Scientist: A glutamate on a target helix lies where our nanobody's CDR1 and CDR2 loops meet. The target is an oxidoreductase molybdopterin-binding domain-containing protein from Thermoplasmata.

Target sequence: MNKKEAIVSAVAFFLLATGITSNAYLHLRHIEKGDYISIGNEKVYIDDIFETCGIMTFEVNEKGVMKNYTGALLSDIINMSHIENPQEHKYVIIASDGYQKTVEWKDMMNGIITEEKRIIFPNLPRAFWIRDVIKIEVM

Starting nanobody: EVQLQASGGGLVQAGGSLRLSCAASRSLDDFRYIGWYRQAPGKQRELVASINKVGKTAYPDSVKGRFAISRDNAENTVYLQMNSLKPEDTAVYYCNTYDRRKREFWGQGTQVTVSS

Here is the predicted structure of the unmutated complex.
């Protein structure tokens, strides 16, 4: 076995070992990571939201059919995001296509986000029930 | 597999109290959240209380201030204290859980009947 063959074999073995180790690390990170929304500059993961925030269900009438929406309270999500004086801010809910609506703290106190990242405000018109939410800006 | 056993239902006069128990076959720390639901005849099943992994609770307006959910991790049991009961609280009450793999598990229901 010449030097070049030994070096190539050692490099191949090292790459296989790092691949195994890297795969295990990514698997552990996948457990800790997942889908998220941004609150200001902070990523807030959906799994963390559902483990730490209050869970509510709202029954709504959708064109004569009663439907239940289950999700996490938006006020709890804002509180976990370390925003000072949350009641003094306005909140801009932004969808992936750029659609957005501005709401007040009292609306956040009565709203939820579903696991599918839809926000439901039972006390506001349907135009405020934004799908595919990616970000909430704090004003 | 998760088994949930709900108990504590019964007949009670309006204004009275009941405490429901939901015993789980696994540690409560395995669940993202645990909920109590109720279903009256002809109505959809509705959430009446939830408690998440860190102990945060939530209630719909219809029961807020009257119902309290709590957990006892040592006994793998979740409780629903129901006070100031009204006839409209009459329903079959179910506990459910939602695990880290986003699977729902439901217990058998316990009947609560509130007479006027």

Colleague: Every structure and change in binding here is computed from a model of the interface, not measured. Numbering runs sequentially along each chain, with no antibody scheme.

Scientist: The first trial combines K56R in CDR2 with Y98Q and K102R in CDR3. Lys56 forms a salt bridge with target Asp76, Tyr98 grazes target Glu115, and Lys102 grazes Asp47 and Glu115. Real talk, is this bad news for binding?

Colleague: No, good news: predicted binding rises, making this the incumbent. Arg56 keeps the bridge and rests against target Cys53, while Gln98 hydrogen-bonds to Glu115 and Arg102 pairs with its charge. Engaging that acid probably helps, though no mutation can take sole credit.

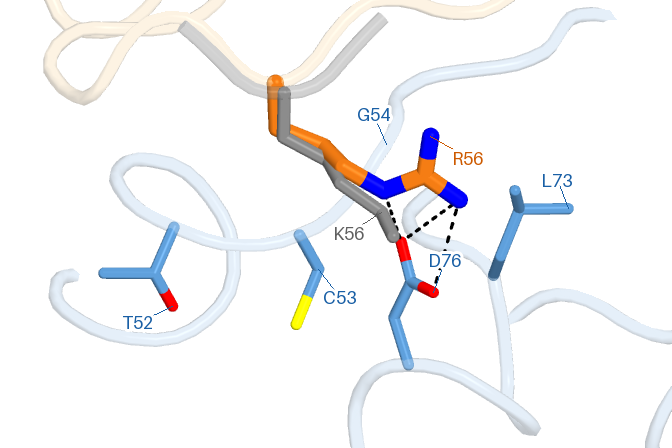
K56R near target Cys53 and Asp76, with the old side chain gray, the new one orange and target residues blue. Dashes in these pictures mark polar contacts in a single prediction; the discussion ignores those that don't recur across predictions.

Scientist: Next come Y33L in CDR1 and N52R in CDR2. Tyr33 lies against target Phe50 and Ile55, and Asn52 hydrogen-bonds to the target backbone from Glu51 to Cys53. Does the pair weaken or strengthen the grip?

Colleague: It greatly weakens the predicted grip, and no reliable pose emerges. Lost aromatic packing or crowding by arginine could be responsible.

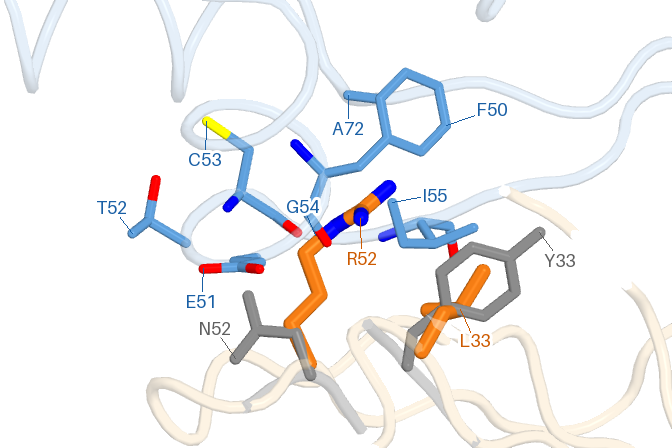
Y33L and N52R, overlaid on the earlier pose, near target Phe50, Glu51 and Ile55.

Scientist: Arg100 in CDR3 forms a salt bridge with target Glu51. Is R100I worth pursuing?

Colleague: No, it is predicted to bind worse. Isoleucine only brushes Glu51, so the missing charge pair is the likely cost.

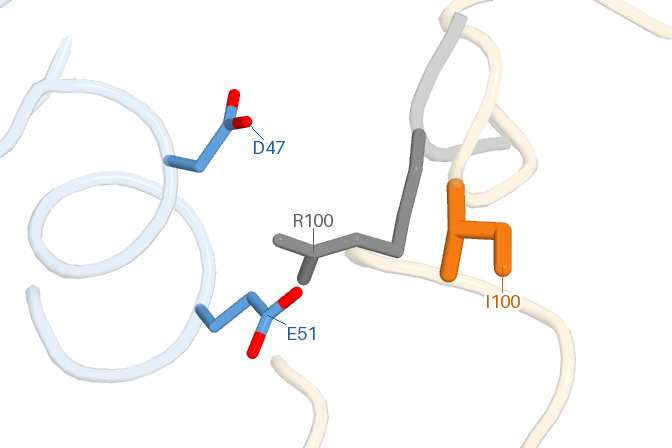
R100I beside target Asp47 and Glu51.

Scientist: N52A replaces the asparagine that bonds to the target backbone and lies against Glu51 and Thr52. Is that bad news?

Colleague: No, modelled binding improves, and N52A joins the incumbent. Alanine keeps only the Thr52 packing, and binder Gln44 and Gln98 lose hydrogen bonds too. The contacts don't explain the gain; perhaps a small side chain fits more easily.

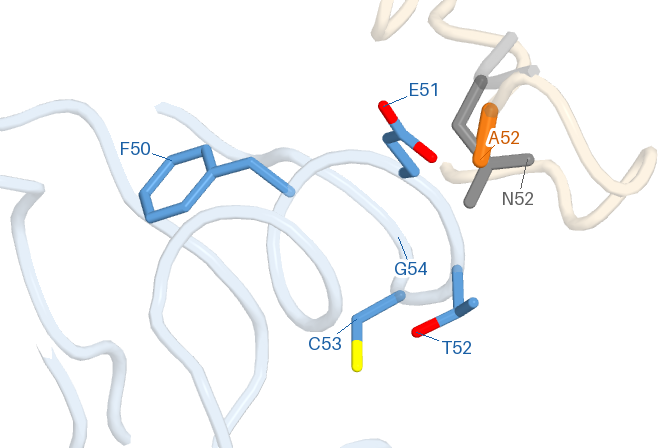
N52A beside target Glu51, Thr52 and Cys53.

Scientist: Now I34T with S50N. Ile34 in CDR1 has no lasting target contact, while Ser50 in CDR2 touches target Ile55 and bonds to its backbone. Do they loosen or tighten the grip?

Colleague: They tighten it in the model, and both carry forward. Asn50 keeps serine's contacts and Thr34 stays off the interface, but framework Tyr37 gains a hydrogen bond to target Thr57, and Gln44 meets target Glu59. The binder may sit a little differently.

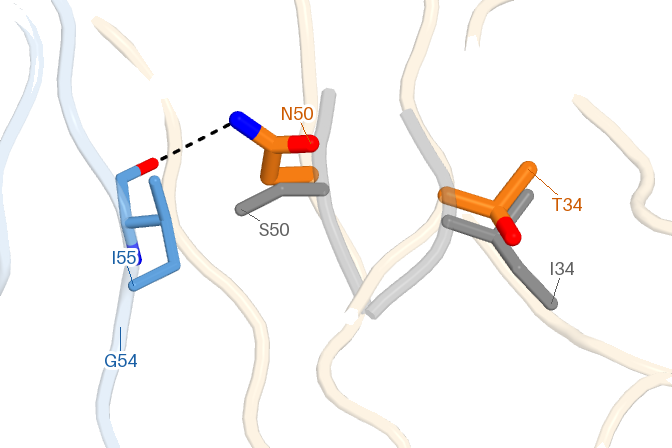
S50N and I34T, with target Gly54 and Ile55.

Scientist: Tyr59 in CDR2 only skims target Met56. Is Y59F worth pursuing?

Colleague: Not for binding, which is predicted to be about the same, so the incumbent stays. Phenylalanine skims Met56 too, and binder Gln44 loses its Glu59 contact. The hydroxyl seems to matter little.

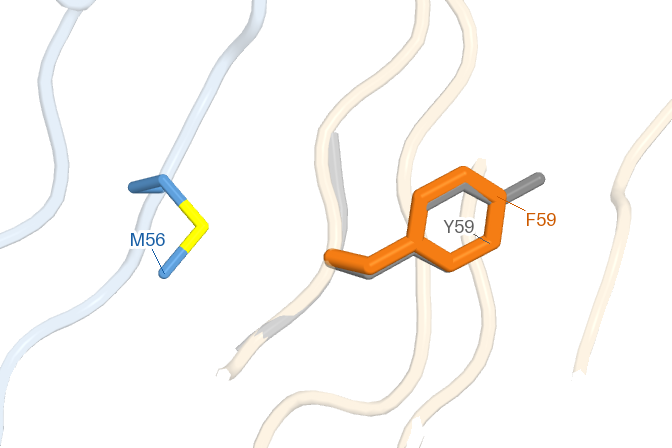
Y59F beside target Met56.

Scientist: Take Y33L, A52I and T57L together. Tyr33 rests on target Ile55, Ala52 on target Thr52, and the binder's Thr57, in CDR2, grazes target Gly54. Frankly, is this bad news?

Colleague: Yes, predicted binding suffers badly, with no dependable pose. Isoleucine may be too bulky or the tyrosine ring may be missed, but the effects can't be separated.

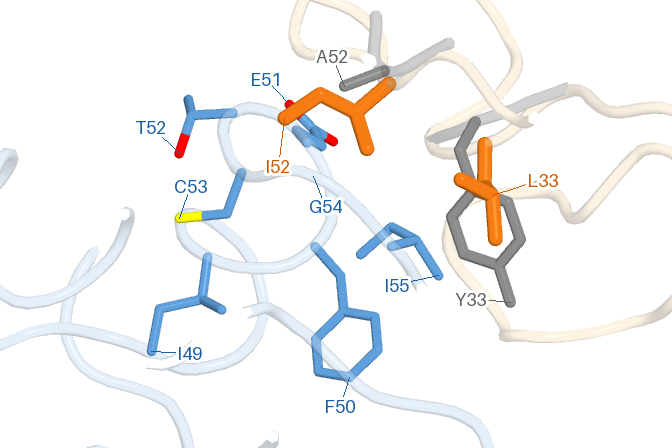
A52I and Y33L, overlaid on the earlier pose, near target Thr52 and Ile55.

Scientist: Ala58 in CDR2 nestles against target Gly54 and Met56, and Arg100 pairs with target Glu51. Could you tell me whether A58F plus R100N weakens or strengthens the grip?

Colleague: It sharply weakens the computed grip, and the binder's placement becomes uncertain. A ring may not fit where a methyl does, and asparagine cannot replace arginine's charge.

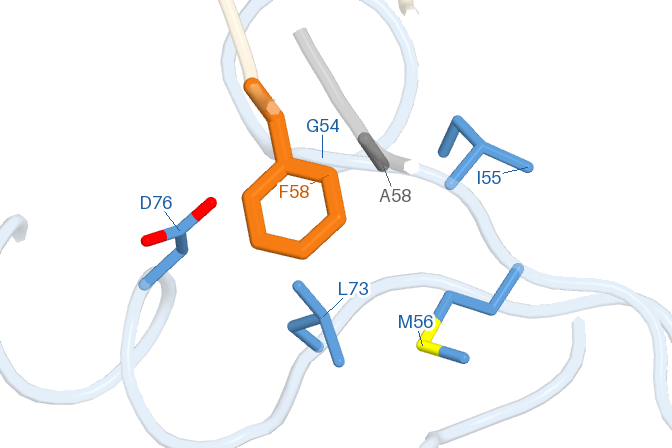
A58F near target Gly54 and Met56.

Scientist: Consider R32I, V54P and R100N. Arg32 in CDR1 bridges to target Asp47 and Glu115 and leans on Phe50 and Glu51. Val54 in CDR2 touches target Thr52 and shares a backbone hydrogen bond with Glu51, Arg100's partner. Is this variant worth pursuing?

Colleague: No, it is expected to bind far worse, and no clear pose appears. It removes positive charges facing acids, and proline lacks a backbone NH to donate. Any of these could contribute.

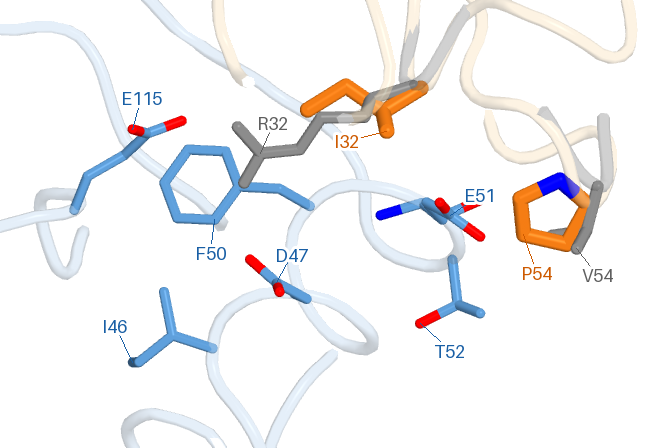
R32I and V54P, overlaid on the earlier pose, near target Asp47, Glu51 and Glu115.

Scientist: What about Y33M, V54N and Y59H? On the target, Tyr33 meets Ile55, Val54 meets Glu51 and Thr52, and Tyr59 hardly reaches Met56. Bad news for binding?

Colleague: Yes, modelled binding falls steeply. Without a trustworthy pose, I can only suggest that flexible methionine and polar asparagine pack less well than the residues they replace.

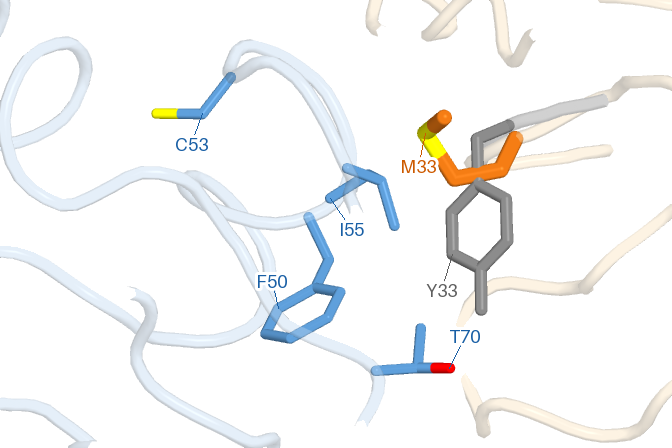
Y33M, overlaid on the earlier pose, near target Phe50 and Ile55.

Scientist: Y33F, N50S and A52P change Tyr33 and Asn50, both against target Ile55, and Ala52, against target Thr52. Is the grip weaker or stronger?

Colleague: Much weaker, by prediction. Phe33 touches target Phe50 and Ile55, Ser50 keeps the backbone bond, and Pro52 spans target Glu51 to Cys53. However, binder Tyr37 loses its hydrogen bond, and Val54 and Arg56 lose packing. Proline may distort the loop, or the tyrosine hydroxyl may matter.

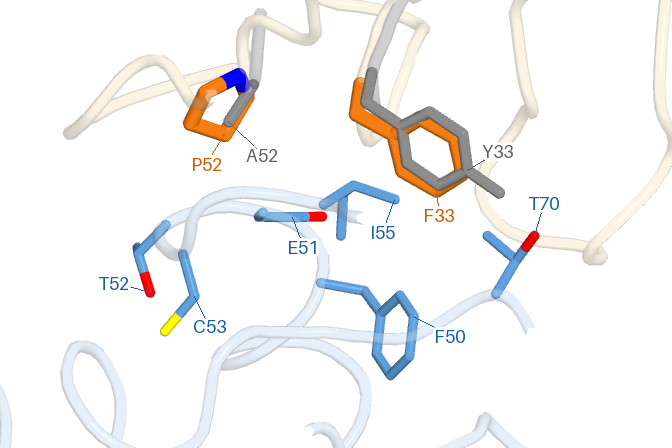
A52P and Y33F near target Phe50, Thr52 and Ile55.

Scientist: N50W alone replaces the asparagine bonded to target Ile55's backbone. Is it worth pursuing?

Colleague: No, its predicted binding is far worse, with no settled pose. Serine and asparagine both fit against this strand, so tryptophan is probably too large.

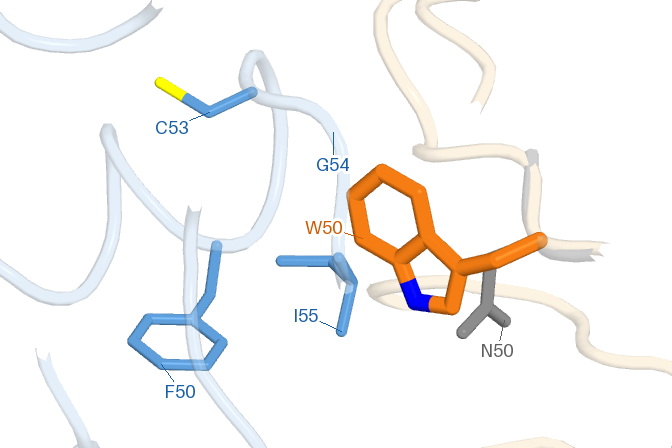
N50W, overlaid on the earlier pose, near target Gly54 and Ile55.

Scientist: Now Y33F with R102F. Tyr33 sits on target Ile55, and Arg102 forms salt bridges with target Asp47 and Glu115. Honestly, is that bad news?

Colleague: Yes, computed binding suffers greatly. Phe33 still touches Ile55 and Phe102 lies against Glu115, but Arg102's bridges vanish, as does Arg32's to Glu115. Binder Tyr37 and Gln44 also lose contacts. Poorer charge pairing probably contributes, though Y33F may share the blame.

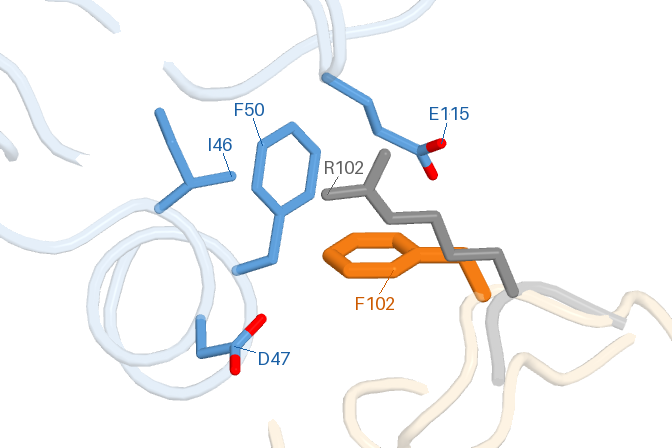
R102F near target Asp47 and Glu115.

Scientist: Another trial joins Y33F, K53Y and R56K. Tyr33 contacts target Ile55, Lys53 in CDR2 touches target Glu51 and bonds to it backbone to backbone, and Arg56 meets target Cys53 and Asp76. Does the grip weaken or strengthen?

Colleague: It weakens in the model. The replacements keep those contacts, while binder Tyr37 loses its bond to target Thr57, so the cause may be indirect.

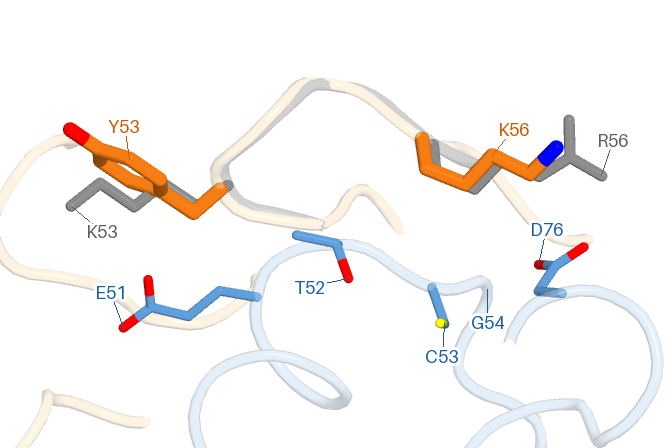
R56K and K53Y near target Glu51, Cys53 and Asp76.

Scientist: And just Y33F and K53Y, at those same contacts with target Ile55 and Glu51? Is that worth pursuing?

Colleague: No, it is predicted to bind far worse than the incumbent. Both keep their contacts and Arg56 gains a bond to target Thr52's backbone, but binder Tyr37 and Gln44 lose hold of Thr57 and Glu59. The contacts hardly explain so large a drop. It is smaller with R56K included, so arginine isn't necessarily better there.

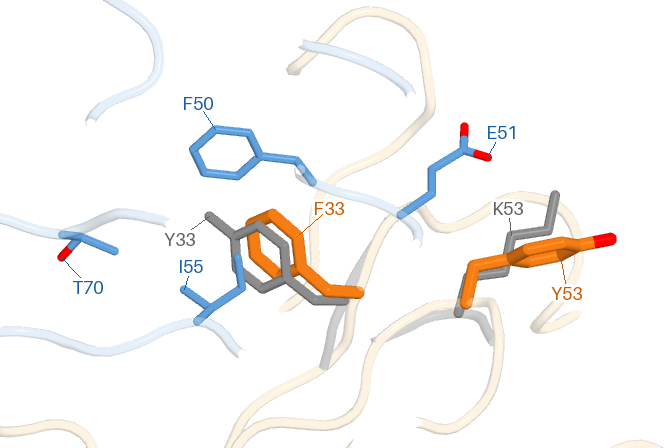
Y33F and K53Y near target Glu51 and Ile55.

Scientist: A52N comes with R101K. Ala52 touches target Thr52, and Arg101 in CDR3 has no stable target contact. Is this bad news?

Colleague: Yes, predicted binding suffers. Asn52 regains its bonds to the target backbone, but binder Lys53 and Val54 lose theirs to Glu51. Asparagine may hold the loop away, consistent with the earlier gain from alanine, although R101K isn't tested separately.

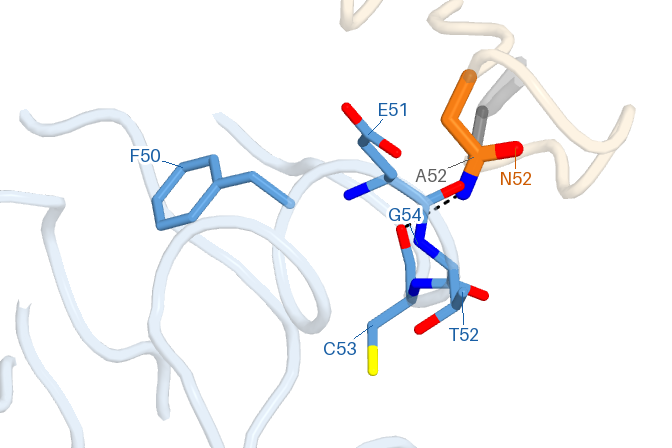
A52N beside target Glu51, Thr52 and Cys53.

Scientist: Which design comes out best?

Colleague: The incumbent carrying I34T, S50N, N52A, K56R, Y98Q and K102R. It has a confidently modelled interface and is predicted to bind far better than the start.

Its sequence: EVQLQASGGGLVQAGGSLRLSCAASRSLDDFRYTGWYRQAPGKQRELVANIAKVGRTAYPDSVKGRFAISRDNAENTVYLQMNSLKPEDTAVYYCNTQDRRRREFWGQGTQVTVSS

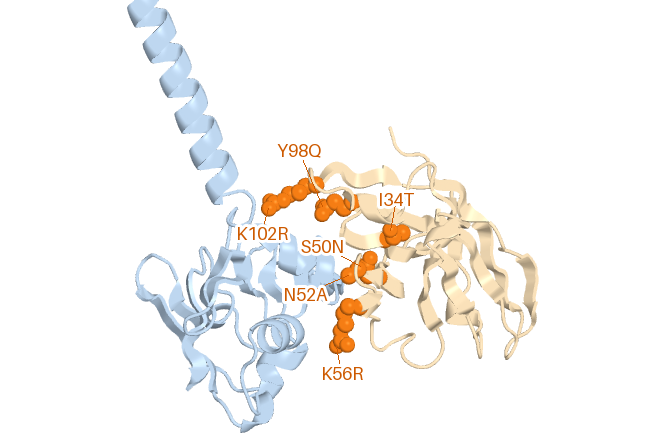
The final complex, with the target pale blue, the binder pale orange and side chains that differ from the start as orange spheres.

Scientist: So what does this target want from a binder?

Colleague: The predictions favor arginines at binder positions 32, 100 and 102, facing the target's acidic Asp47, Glu51 and Glu115, plus a positive side chain at 56 for target Asp76. They favor a close-fitting CDR2: a compact polar residue at 50, alanine at 52 and probably 58, and backbones at 53 and 54 free to bond with target Glu51. Binder Tyr33 covers target Ile55, while framework Tyr37, Leu47 and Pro60 lie along target Met56 and Thr57.

They argue against bulk in the tight CDR2 positions and against removing the positive charges. Tyr33 also looks worth keeping, since every variant replacing it fares worse, even with phenylalanine, though it is never changed alone.